# Varying an antibody Fv against rubredoxin

The target is rubredoxin: MLFPVLKEEMVELVQKNASSRWVCLECHYIYDPAKGDKTQEIPPGISFESLPDTWRCPECKILKVKKGVFRRLEE

The starting Fv, numbered sequentially along each chain, is the first template: VH: EVQLVESGAEVKKPGSSVKVSCKASGYTFRLLVMHWVRQAPGQGLEWMGGINTIPGTPYYAQKFQGRVTITADESTSTAYMELSSLRSEDTAVYYCARKGPDEGPVLDVWGQGTTVTVSS VL: QSALTQPASVSGSLGQSVTISCTGTSSNMGEHNYISWYQQHPGKAPNLMIYETTRASGVSNRFSGSKSGNTASLTISGLQAEDEADYYCSSSSRGKYFVFGGGTKLTVL

Structure prediction before any mutation:
Amino acid sequence: MLFPVLKEEMVELVQKNASSRWVCLECHYIYDPAKGDKTQEIPPGISFESLPDTWRCPECKILKVKKGVFRRLEE
Amino acid sequence: EVQLVESGAEVKKPGSSVKVSCKASGYTFRLLVMHWVRQAPGQGLEWMGGINTIPGTPYYAQKFQGRVTITADESTSTAYMELSSLRSEDTAVYYCARKGPDEGPVLDVWGQGTTVTVSS
Amino acid sequence: QSALTQPASVSGSLGQSVTISCTGTSSNMGEHNYISWYQQHPGKAPNLMIYETTRASGVSNRFSGSKSGNTASLTISGLQAEDEADYYCSSSSRGKYFVFGGGTKLTVL
């Protein structure tokens, strides 16, 4: 009983976080999973975490993996 | 609908400072990117600087570095631009303008402008 | 002097087309720069008309933007009296640094 309840809460949190928007702290571009990024062939529905490590902010070109650049927006 | 409303006209003496406010409505202020652009009488547009409310770090055109301070106050949904050590050449209309979320790095909504006159 | 060069004035007759140029260098008119156009009527704030080649919301299809090499162009077809205004091009860098052209006064004859 307890384990299935905790598992369902973790699944819902993961799904909510997967749809989160992320902001580039350098230029304020907002990555929205609902829109994706056509300029780098990212279809709608891809979470920020699933973006390739080579993905860059389409506006300022800073790499996704540069530490401290992208922040998840709390919804 | 997004609106930017600026503070009223100012008359200032040389050597003083002016602080222009820009209140935003119809948009989530925490996601706001605000820029400041001035226009001297009969002249063109001149970009001064901007601020991203996340993380709240301003950036400035080199010409104004050291004289301009741009800030934002989330609790009042207001951005500010302060220009110090005023000279007659600083007489201009001062606009705030927002970078919107969808059009890329362009200025899609503008305030009505604040006239600042610097005279002895 | 502006980093983006526009003609100081252009004119055209009602119903005709005009083109306003905006010329820079590879450093401010390259593939990493966003180009936009603004219309300003006397006593009013500028309005966004074109970003890259896309019309801003509510802008007539008589306005179009293009770019070739280091020159961006704003074309206005079917000139109307209300098109008489000042027009500015702008280039942004790294998503946040802006520069404007010197502006072009359009006179409708």
């Amino acid at each position: 009983m307890l384990f299935p309840v905790l598992k369902e809460e973790m699944v819902e949190l993961v799904q909510k976080n997967a749809s989160s928007r992320w902001v580039c702290l350098e230029c304020h571009y907002i990555y929205d999973p609902a829109k994706g990024d056509k300029t780098q062939e990212i279809p709608p529905g891809i979470s920020f975490e699933s973006l390739p490590d080579t993905w860059r902010c389409p506006e300022c070109k800073i790499l996704k993996v540069k530490k401290g650049v992208f922040r998840r927006l709390e919804e | 609908e997004v609106q930017l409303v600026e503070s009223g006209a100012e008359v200032k003496k040389p050597g003083s400072s002016v602080k222009v406010s820009c209140k935003a409505s119809g948009y989530t202020f925490r996601l706001l990117v605000m820029h400041w652009v001035r226009q001297a009488p009969g002249q063109g547009l001149e970009w001064m600087g901007g601020i991203n409310t996340i993380p709240g770090t301003p950036y400035y055109a080199q010409k104004f570095q050291g004289r301009v301070t741009i800030t934002a106050d989330e609790s009042t949904s207001t951005a500010y631009m302060e220009l110090s050590s005023l000279r007659s050449e600083d007489t201009a209309v001062y606009y705030c303008a927002r970078k919107g979320p969808d059009e890329g790095p362009v200025l899609d909504v503008w305030g009505q402008g604040t006239t600042v006159t610097v005279s002895s | 002097q502006s980093a983006l060069t526009q003609p100081a004035s252009v004119s055209g007759s009602l119903g005709q087309s005009v083109t306003i140029s905006c010329t820079g260098t590879s450093s401010n008119m390259g593939e990493h720069n966003y180009i936009s156009w603004y219309q300003q009527h006397p006593g009013k704030a500028p309005n966004l008309m074109i970003y890259e080649t896309t019309r801003a919301s509510g802008v007539s299809n008589r306005f179009s933007g293009s770019k070739s090499g280091n020159t961006a162009s704003l074309t206005i077809s079917g000139l109307q009296a209300e098109d008489e205004a000042d027009y500015y091009c702008s280039s942004s860098s790294r998503g946040k640094y802006f520069v404007f052209g010197g502006g072009t006064k359009l006179t409708v004859l």

Every structure and binding outcome here is predicted by computation, and none has been measured.

## Light-chain K96H

With light-chain K96H, predicted affinity is lower. In the template, this CDR-L3 lysine lies against target E26, forms a salt bridge with its carboxylate and hydrogen-bonds to its backbone. Histidine is shorter and mostly uncharged, so it probably cannot do the same work. The variant has no reliably modelled binding position, however, so its own contacts are unknown.

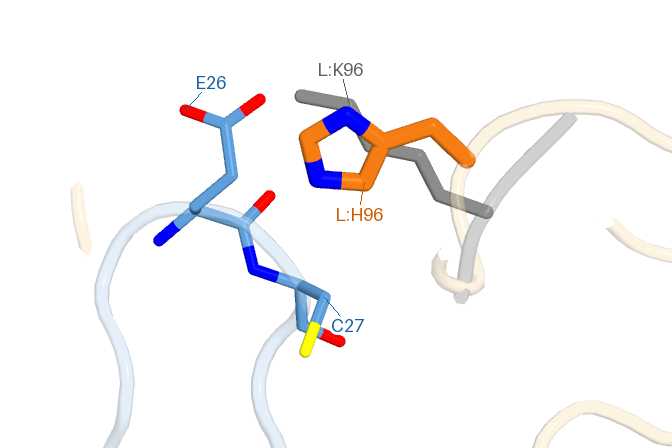
Light-chain K96H is overlaid on the template's pose beside target E26 and C27, with the old side chain in gray, the new one in orange and target residues in blue. These views use one predicted model apiece and draw its polar contacts as dashes; some don't hold up in repeat predictions, and the text doesn't count them.

## Heavy-chain D102V

Heavy-chain D102V makes predicted binding weaker. The aspartate, in CDR-H3, forms a salt bridge with target K35. The variant cannot be placed on the target with confidence, but valine has no charge to offer a lysine, and the missing ion pair is the likely cost. The template keeps its aspartate.

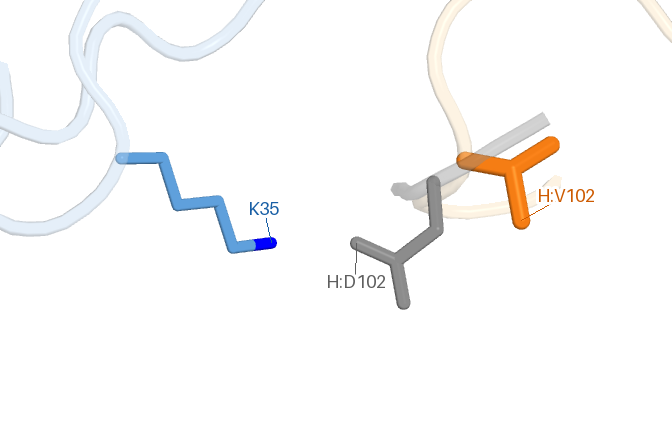
Heavy-chain D102V is shown on the template's pose with target K35.

## Heavy-chain D102Y with light-chain H32W and G95S

Computed binding goes down when heavy-chain D102Y is combined with light-chain H32W and G95S. Tyrosine removes the charge that pairs with target K35. Tryptophan enlarges a CDR-L1 residue that rests against target K61, and serine adds a side chain where CDR-L3 skims target C27, E59 and C60. Lost charge and crowding are both plausible, but the modelled complex is uncertain and the effects cannot be separated.

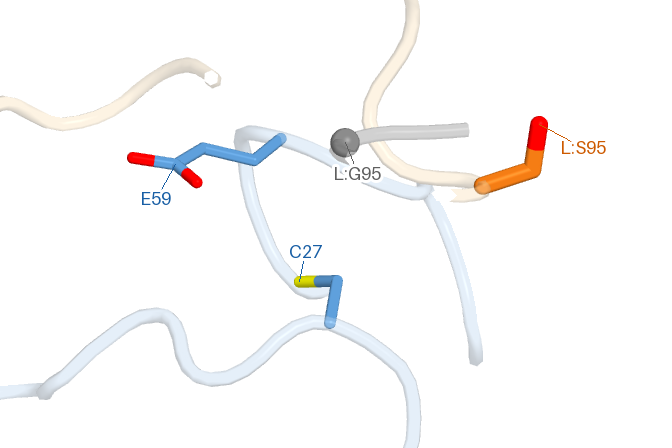
Light-chain G95S is superimposed on the template's pose near target C27 and E59.

## Heavy-chain T53V

The heavy-chain T53V variant is a poorer predicted binder. This CDR-H2 threonine only grazes target H28, and no dependable contacts are available for the valine. The two side chains have nearly the same shape, with a methyl in place of a hydroxyl, which suggests that the hydroxyl is useful here. The template's faint contact does not itself show why.

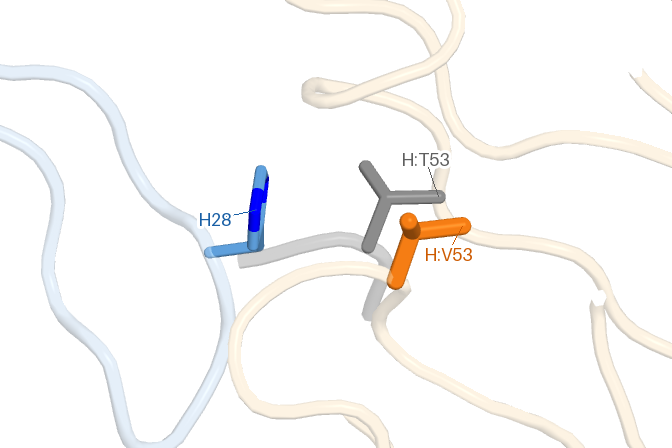
Heavy-chain T53V appears next to target H28.

## Light-chain G95K

Predicted affinity decreases with light-chain G95K. The CDR-L3 glycine passes close to target C27, E59 and C60 with little contact. A lysine might seem a natural partner for the glutamate, but the variant settles into no trustworthy arrangement with the target. The site may lack room for a side chain, or the loop may need a backbone shape that glycine adopts most easily.

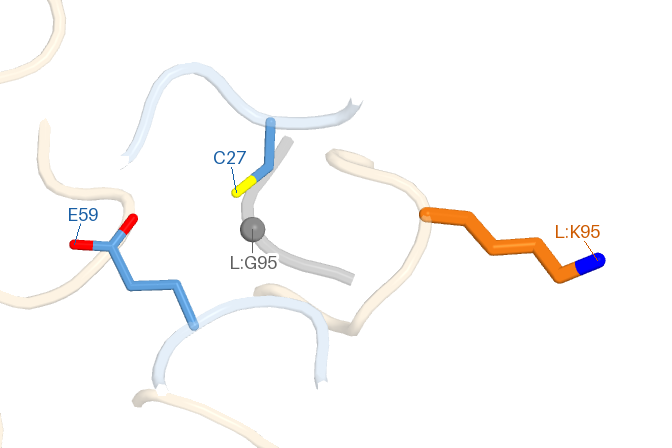
Light-chain G95K is laid over the template's pose with target C27 and E59.

## Heavy-chain L32I, I54F and G104K

Together, heavy-chain L32I, I54F and G104K give weaker predicted binding. Of the original heavy-chain residues, I54 in CDR-H2 is the most engaged, nestling against target L25 and R71, while L32 only brushes target H28 and G104 brushes target E59. A rigid phenyl ring may fit poorly in the isoleucine's place, and lysine may crowd CDR-H3. With the variant's placement unresolved, no single substitution can be blamed.

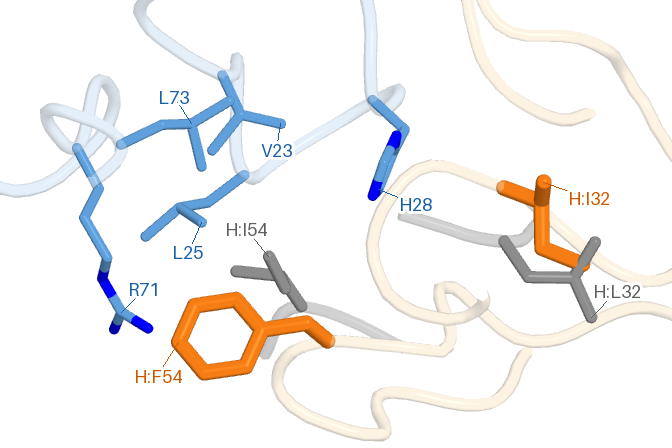
Heavy-chain I54F and L32I are overlaid on the template's pose among target V23, L25, H28, R71 and L73.

## Heavy-chain P58T, K99E and D102R

A variant carrying heavy-chain P58T, K99E and D102R has lower predicted affinity. In the template, heavy-chain K99 forms a salt bridge with target E59 and hydrogen-bonds to the backbone of target C27, while heavy-chain D102 pairs with target K35. Reversing both charges would set acid against acid and base against base. Repulsion is a reasonable inference, although the new complex is too uncertain to show it. The replaced proline has no consistent target contact, but it could influence the shape of CDR-H2.

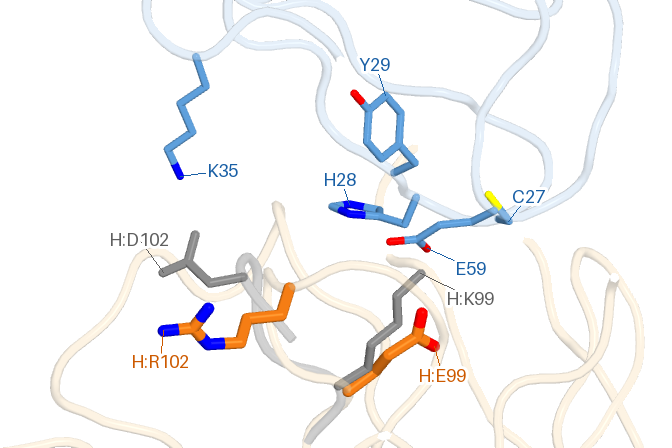
Heavy-chain K99E and D102R are placed on the template's pose with target C27, H28, Y29, K35 and E59.

## Heavy-chain G104V

On its own, heavy-chain G104V sends computed binding down. The glycine makes only glancing contact with target E59, and the valine's contacts cannot be assigned reliably. Since there is little direct interaction to lose, the branched side chain may instead strain CDR-H3 or crowd the neighbouring heavy-chain P105, which rests on the same glutamate.

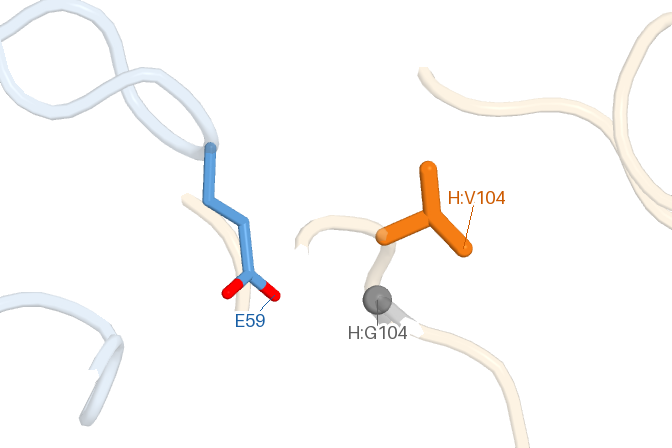
Heavy-chain G104V is shown beside target E59.

## Heavy-chain V33W, I54V and G104R

Combining heavy-chain V33W, I54V and G104R yields a poorer predicted binder. The CDR-H1 valine sits against target H28, where tryptophan would need much more space. Shortening the isoleucine trims the surface that meets target L25 and R71, and arginine replaces the glycine near target E59. Any of these could contribute, and there is no convincing model of the complex to distinguish them.

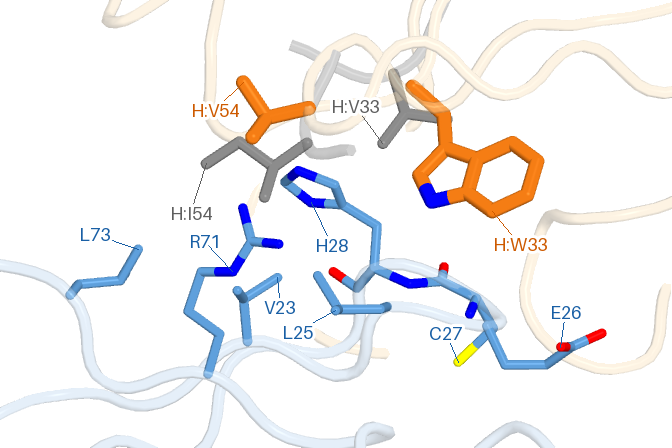
Heavy-chain I54V and V33W are superimposed on the template's pose with target V23, L25, E26, C27, H28, R71 and L73.

## Heavy-chain L31T, K99V and G104R

Predicted binding is weaker with heavy-chain L31T, K99V and G104R. The CDR-H1 leucine makes a hydrophobic contact with target L73, for which the smaller, polar threonine seems less suited. Valine can supply neither the lysine's salt bridge to target E59 nor its hydrogen bond to target C27. The arginine evidently does not compensate, despite bringing a positive charge to the same loop. These are inferences from the template, since the variant's binding geometry is unclear. The starting Fv remains the template.

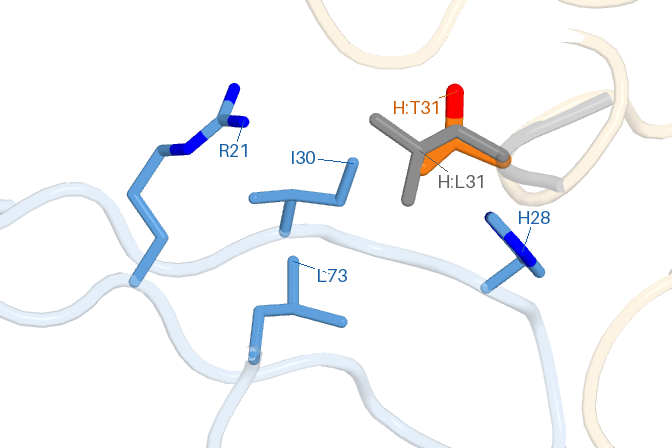
Heavy-chain L31T is drawn on the template's pose near target R21, H28, I30 and L73.

## Heavy-chain P101N

With heavy-chain P101N, predicted affinity is much higher. The CDR-H3 proline has no lasting contact with the target, whereas asparagine lies against target I30 and hydrogen-bonds to its backbone. Asparagine brings an amide that can donate and accept hydrogen bonds, and removing the proline ring may also let the loop adjust.

Other loops respond too. The backbone of heavy-chain R30 and the side chain of heavy-chain T53 gain hydrogen bonds to target H28, and heavy-chain N52 gains one to the backbone of target L25. Meanwhile, heavy-chain L31 loses its contact with target L73, and light-chain K96 loses its bond to the backbone of target E26. The benefit may therefore come partly from a reseating of the interface. This variant becomes the template.

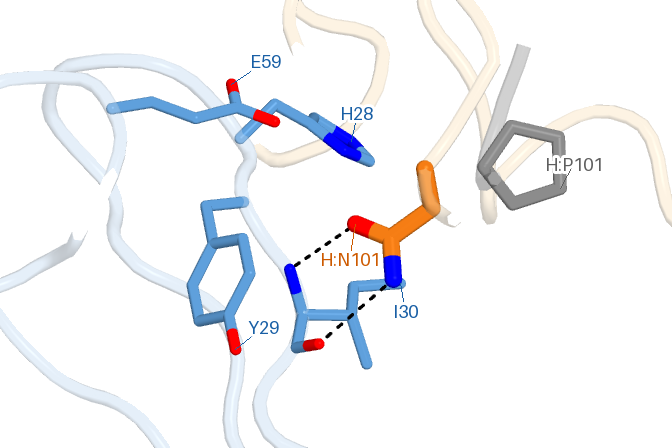
Heavy-chain P101N is shown with target H28, Y29, I30 and E59.

## Heavy-chain L32Y

Computed binding goes up when heavy-chain L32Y is added. Leucine and tyrosine both make only marginal contact with target H28, so the contacts do not explain the gain. The aromatic ring might help support CDR-H1, though that is conjecture. The substitution joins heavy-chain P101N in the template.

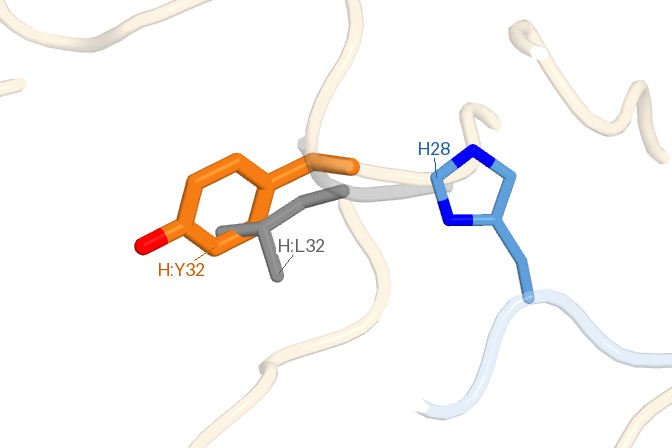
Heavy-chain L32Y appears beside target H28.

## Heavy-chain L31I and P105G with light-chain R94K

Heavy-chain L31I and P105G, made alongside light-chain R94K, leave predicted binding far weaker. In the current template, the leucine leans on target I30, the proline on target E59 and the CDR-L3 arginine on target C60. Isoleucine and lysine preserve general character but alter shape, while glycine gives up both the proline's contact surface and its rigidity. The variant has no well-defined position on the target, and each substitution's share of the loss is unknown.

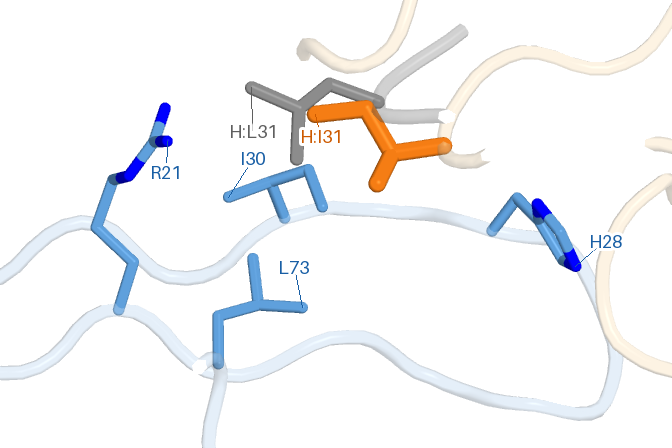
Heavy-chain L31I is shown among target R21, H28, I30 and L73.

## Heavy-chain K99R

Predicted affinity decreases sharply with heavy-chain K99R. Arginine retains the hydrogen bond to the backbone of target C27, and it also lies against target H28 and bonds to that residue's backbone. However, the salt bridge to target E59 disappears, and light-chain K96 loses its close packing with target E26. The site appears to need a positive charge at lysine's particular reach, which the longer, flat-tipped arginine does not reproduce. The template keeps its lysine.

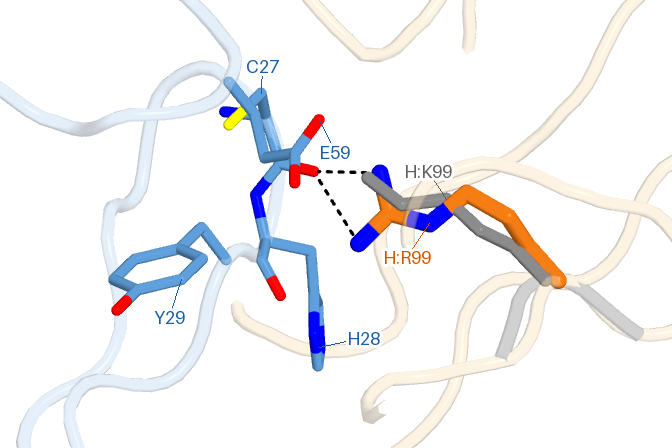
Heavy-chain K99R is drawn with target C27, H28, Y29 and E59.

## Heavy-chain P55G and P105A with light-chain R94T

The variant with heavy-chain P55G and P105A and light-chain R94T is a much poorer predicted binder. In the template, heavy-chain P55 lightly contacts target L25 and R71, heavy-chain P105 rests on target E59, and light-chain R94 meets target C60. All the replacements are smaller, and losing the prolines could loosen CDR-H2 and CDR-H3. No credible complex emerges to confirm this or to single out a cause.

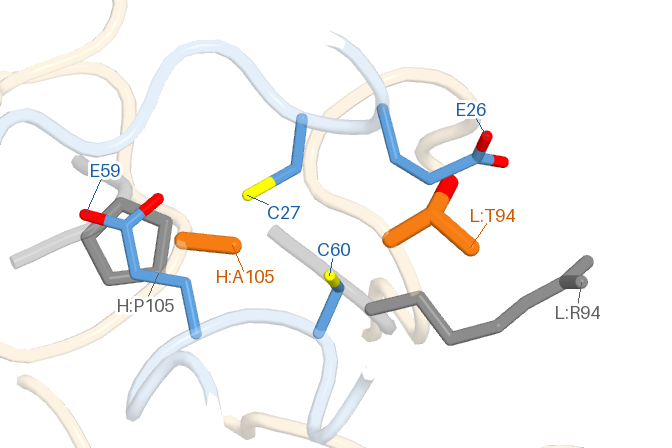
Light-chain R94T and heavy-chain P105A are shown with target E26, C27, E59 and C60.

## Heavy-chain N52W

Computed binding goes down steeply with heavy-chain N52W. The CDR-H2 asparagine hydrogen-bonds to the backbone of target L25 and E26 while resting against target H28. Tryptophan touches target L25 and H28 but makes neither bond. Target H28 also loses its hydrogen bonds to heavy-chain T53 and to the backbones of heavy-chain R30 and I54. Light-chain K96 regains its bond to the backbone of target E26, which is evidently not enough. The bulky ring probably disrupts a polar network that the small amide fits into, and the template stays as it is.

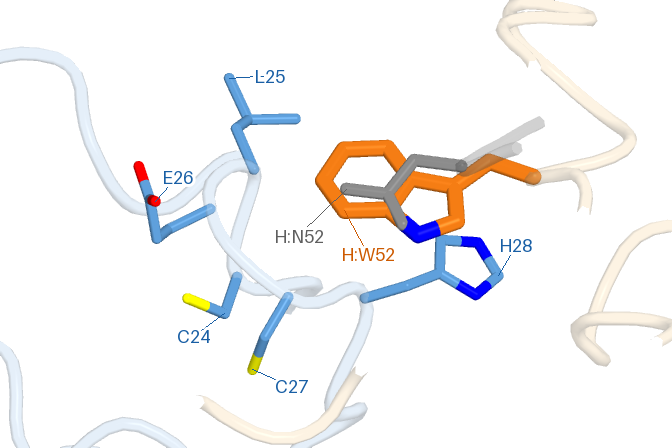
Heavy-chain N52W appears alongside target C24, L25, E26, C27 and H28.

## Heavy-chain V33A with light-chain H32N and S57P

Predicted affinity increases with heavy-chain V33A plus light-chain H32N and S57P. Alanine keeps the valine's contact with target H28, and asparagine keeps the histidine's contact with target K61. Light-chain position 57, in CDR-L2, has no persistent target contact before or after. Elsewhere, heavy-chain N101 recovers packing against target I30 that had lapsed in the template, and light-chain K96 trades a contact with target C27 for a hydrogen bond to the backbone of target E26. Smaller side chains may let the loops sit more comfortably, but no substitution can be credited alone. All three are carried forward.

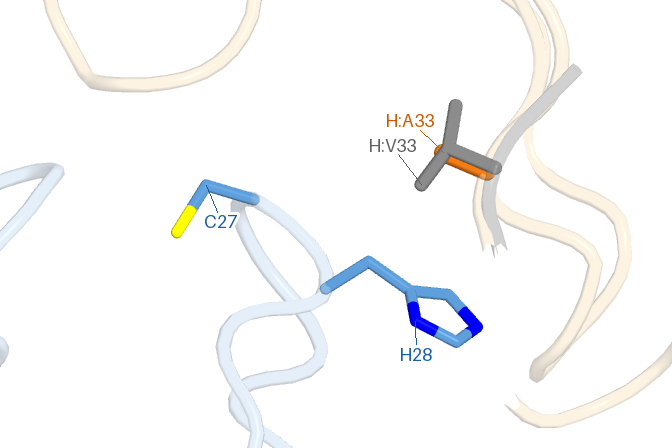
Heavy-chain V33A is shown next to target C27 and H28.

## The resulting Fv

The best variant overall carries heavy-chain L32Y, V33A and P101N with light-chain H32N and S57P, and its predicted binding is far stronger than that of the starting Fv. Its interface is modelled with confidence.

Its sequence is: VH: EVQLVESGAEVKKPGSSVKVSCKASGYTFRLYAMHWVRQAPGQGLEWMGGINTIPGTPYYAQKFQGRVTITADESTSTAYMELSSLRSEDTAVYYCARKGNDEGPVLDVWGQGTTVTVSS VL: QSALTQPASVSGSLGQSVTISCTGTSSNMGENNYISWYQQHPGKAPNLMIYETTRAPGVSNRFSGSKSGNTASLTISGLQAEDEADYYCSSSSRGKYFVFGGGTKLTVL

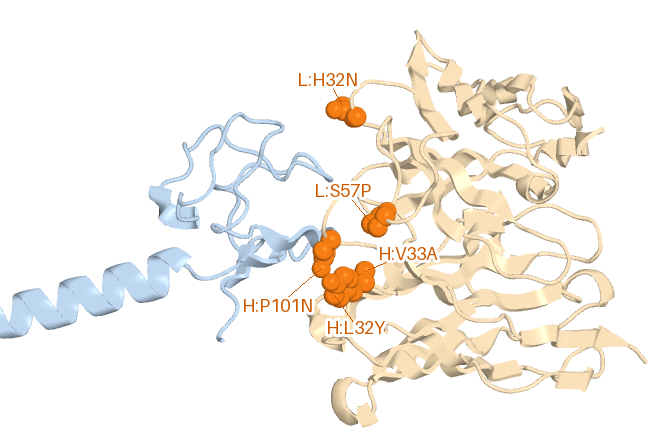
The whole complex is shown with rubredoxin in pale blue, the Fv in pale orange and the side chains that differ from the start as orange spheres.

## What the predictions favor against rubredoxin

The predictions favor compact polar side chains facing the target stretch from L25 to I30. Heavy-chain N52 bonds to the backbone of target L25 and E26, while heavy-chain T53 and the backbones of heavy-chain R30 and I54 bond to target H28. Asparagine at heavy-chain 101 gives the largest predicted gain from a single substitution. It still lies against target I30 in the best variant, although its hydrogen bond there is no longer seen.

Around this centre, the models favor matched charges: lysine at heavy-chain 99 for target E59, aspartate at heavy-chain 102 for target K35, and lysine at light-chain 96 for target E26. Nonpolar heavy-chain residues add shape complementarity, with L31 against target L73, I54 against target V23 and R71, P55 against target L25, and P105 against target E59. Light-chain R94 covers target C60. The evidence for these packing residues comes only from combined substitutions, as it does for the small heavy-chain A33 and light-chain N32. Tyrosine is preferred to leucine at heavy-chain 32 for reasons the contacts leave open.

The predictions argue against removing or reversing the paired charges, and even against arginine at heavy-chain 99. They also disfavor a bulky ring at heavy-chain 52 and loss of the hydroxyl at heavy-chain 53. Glycine is best retained at heavy-chain 104 and at light-chain 95, whose backbone bonds to that of target E59 in the best variant, since every variant that adds a side chain at either position has lower predicted affinity.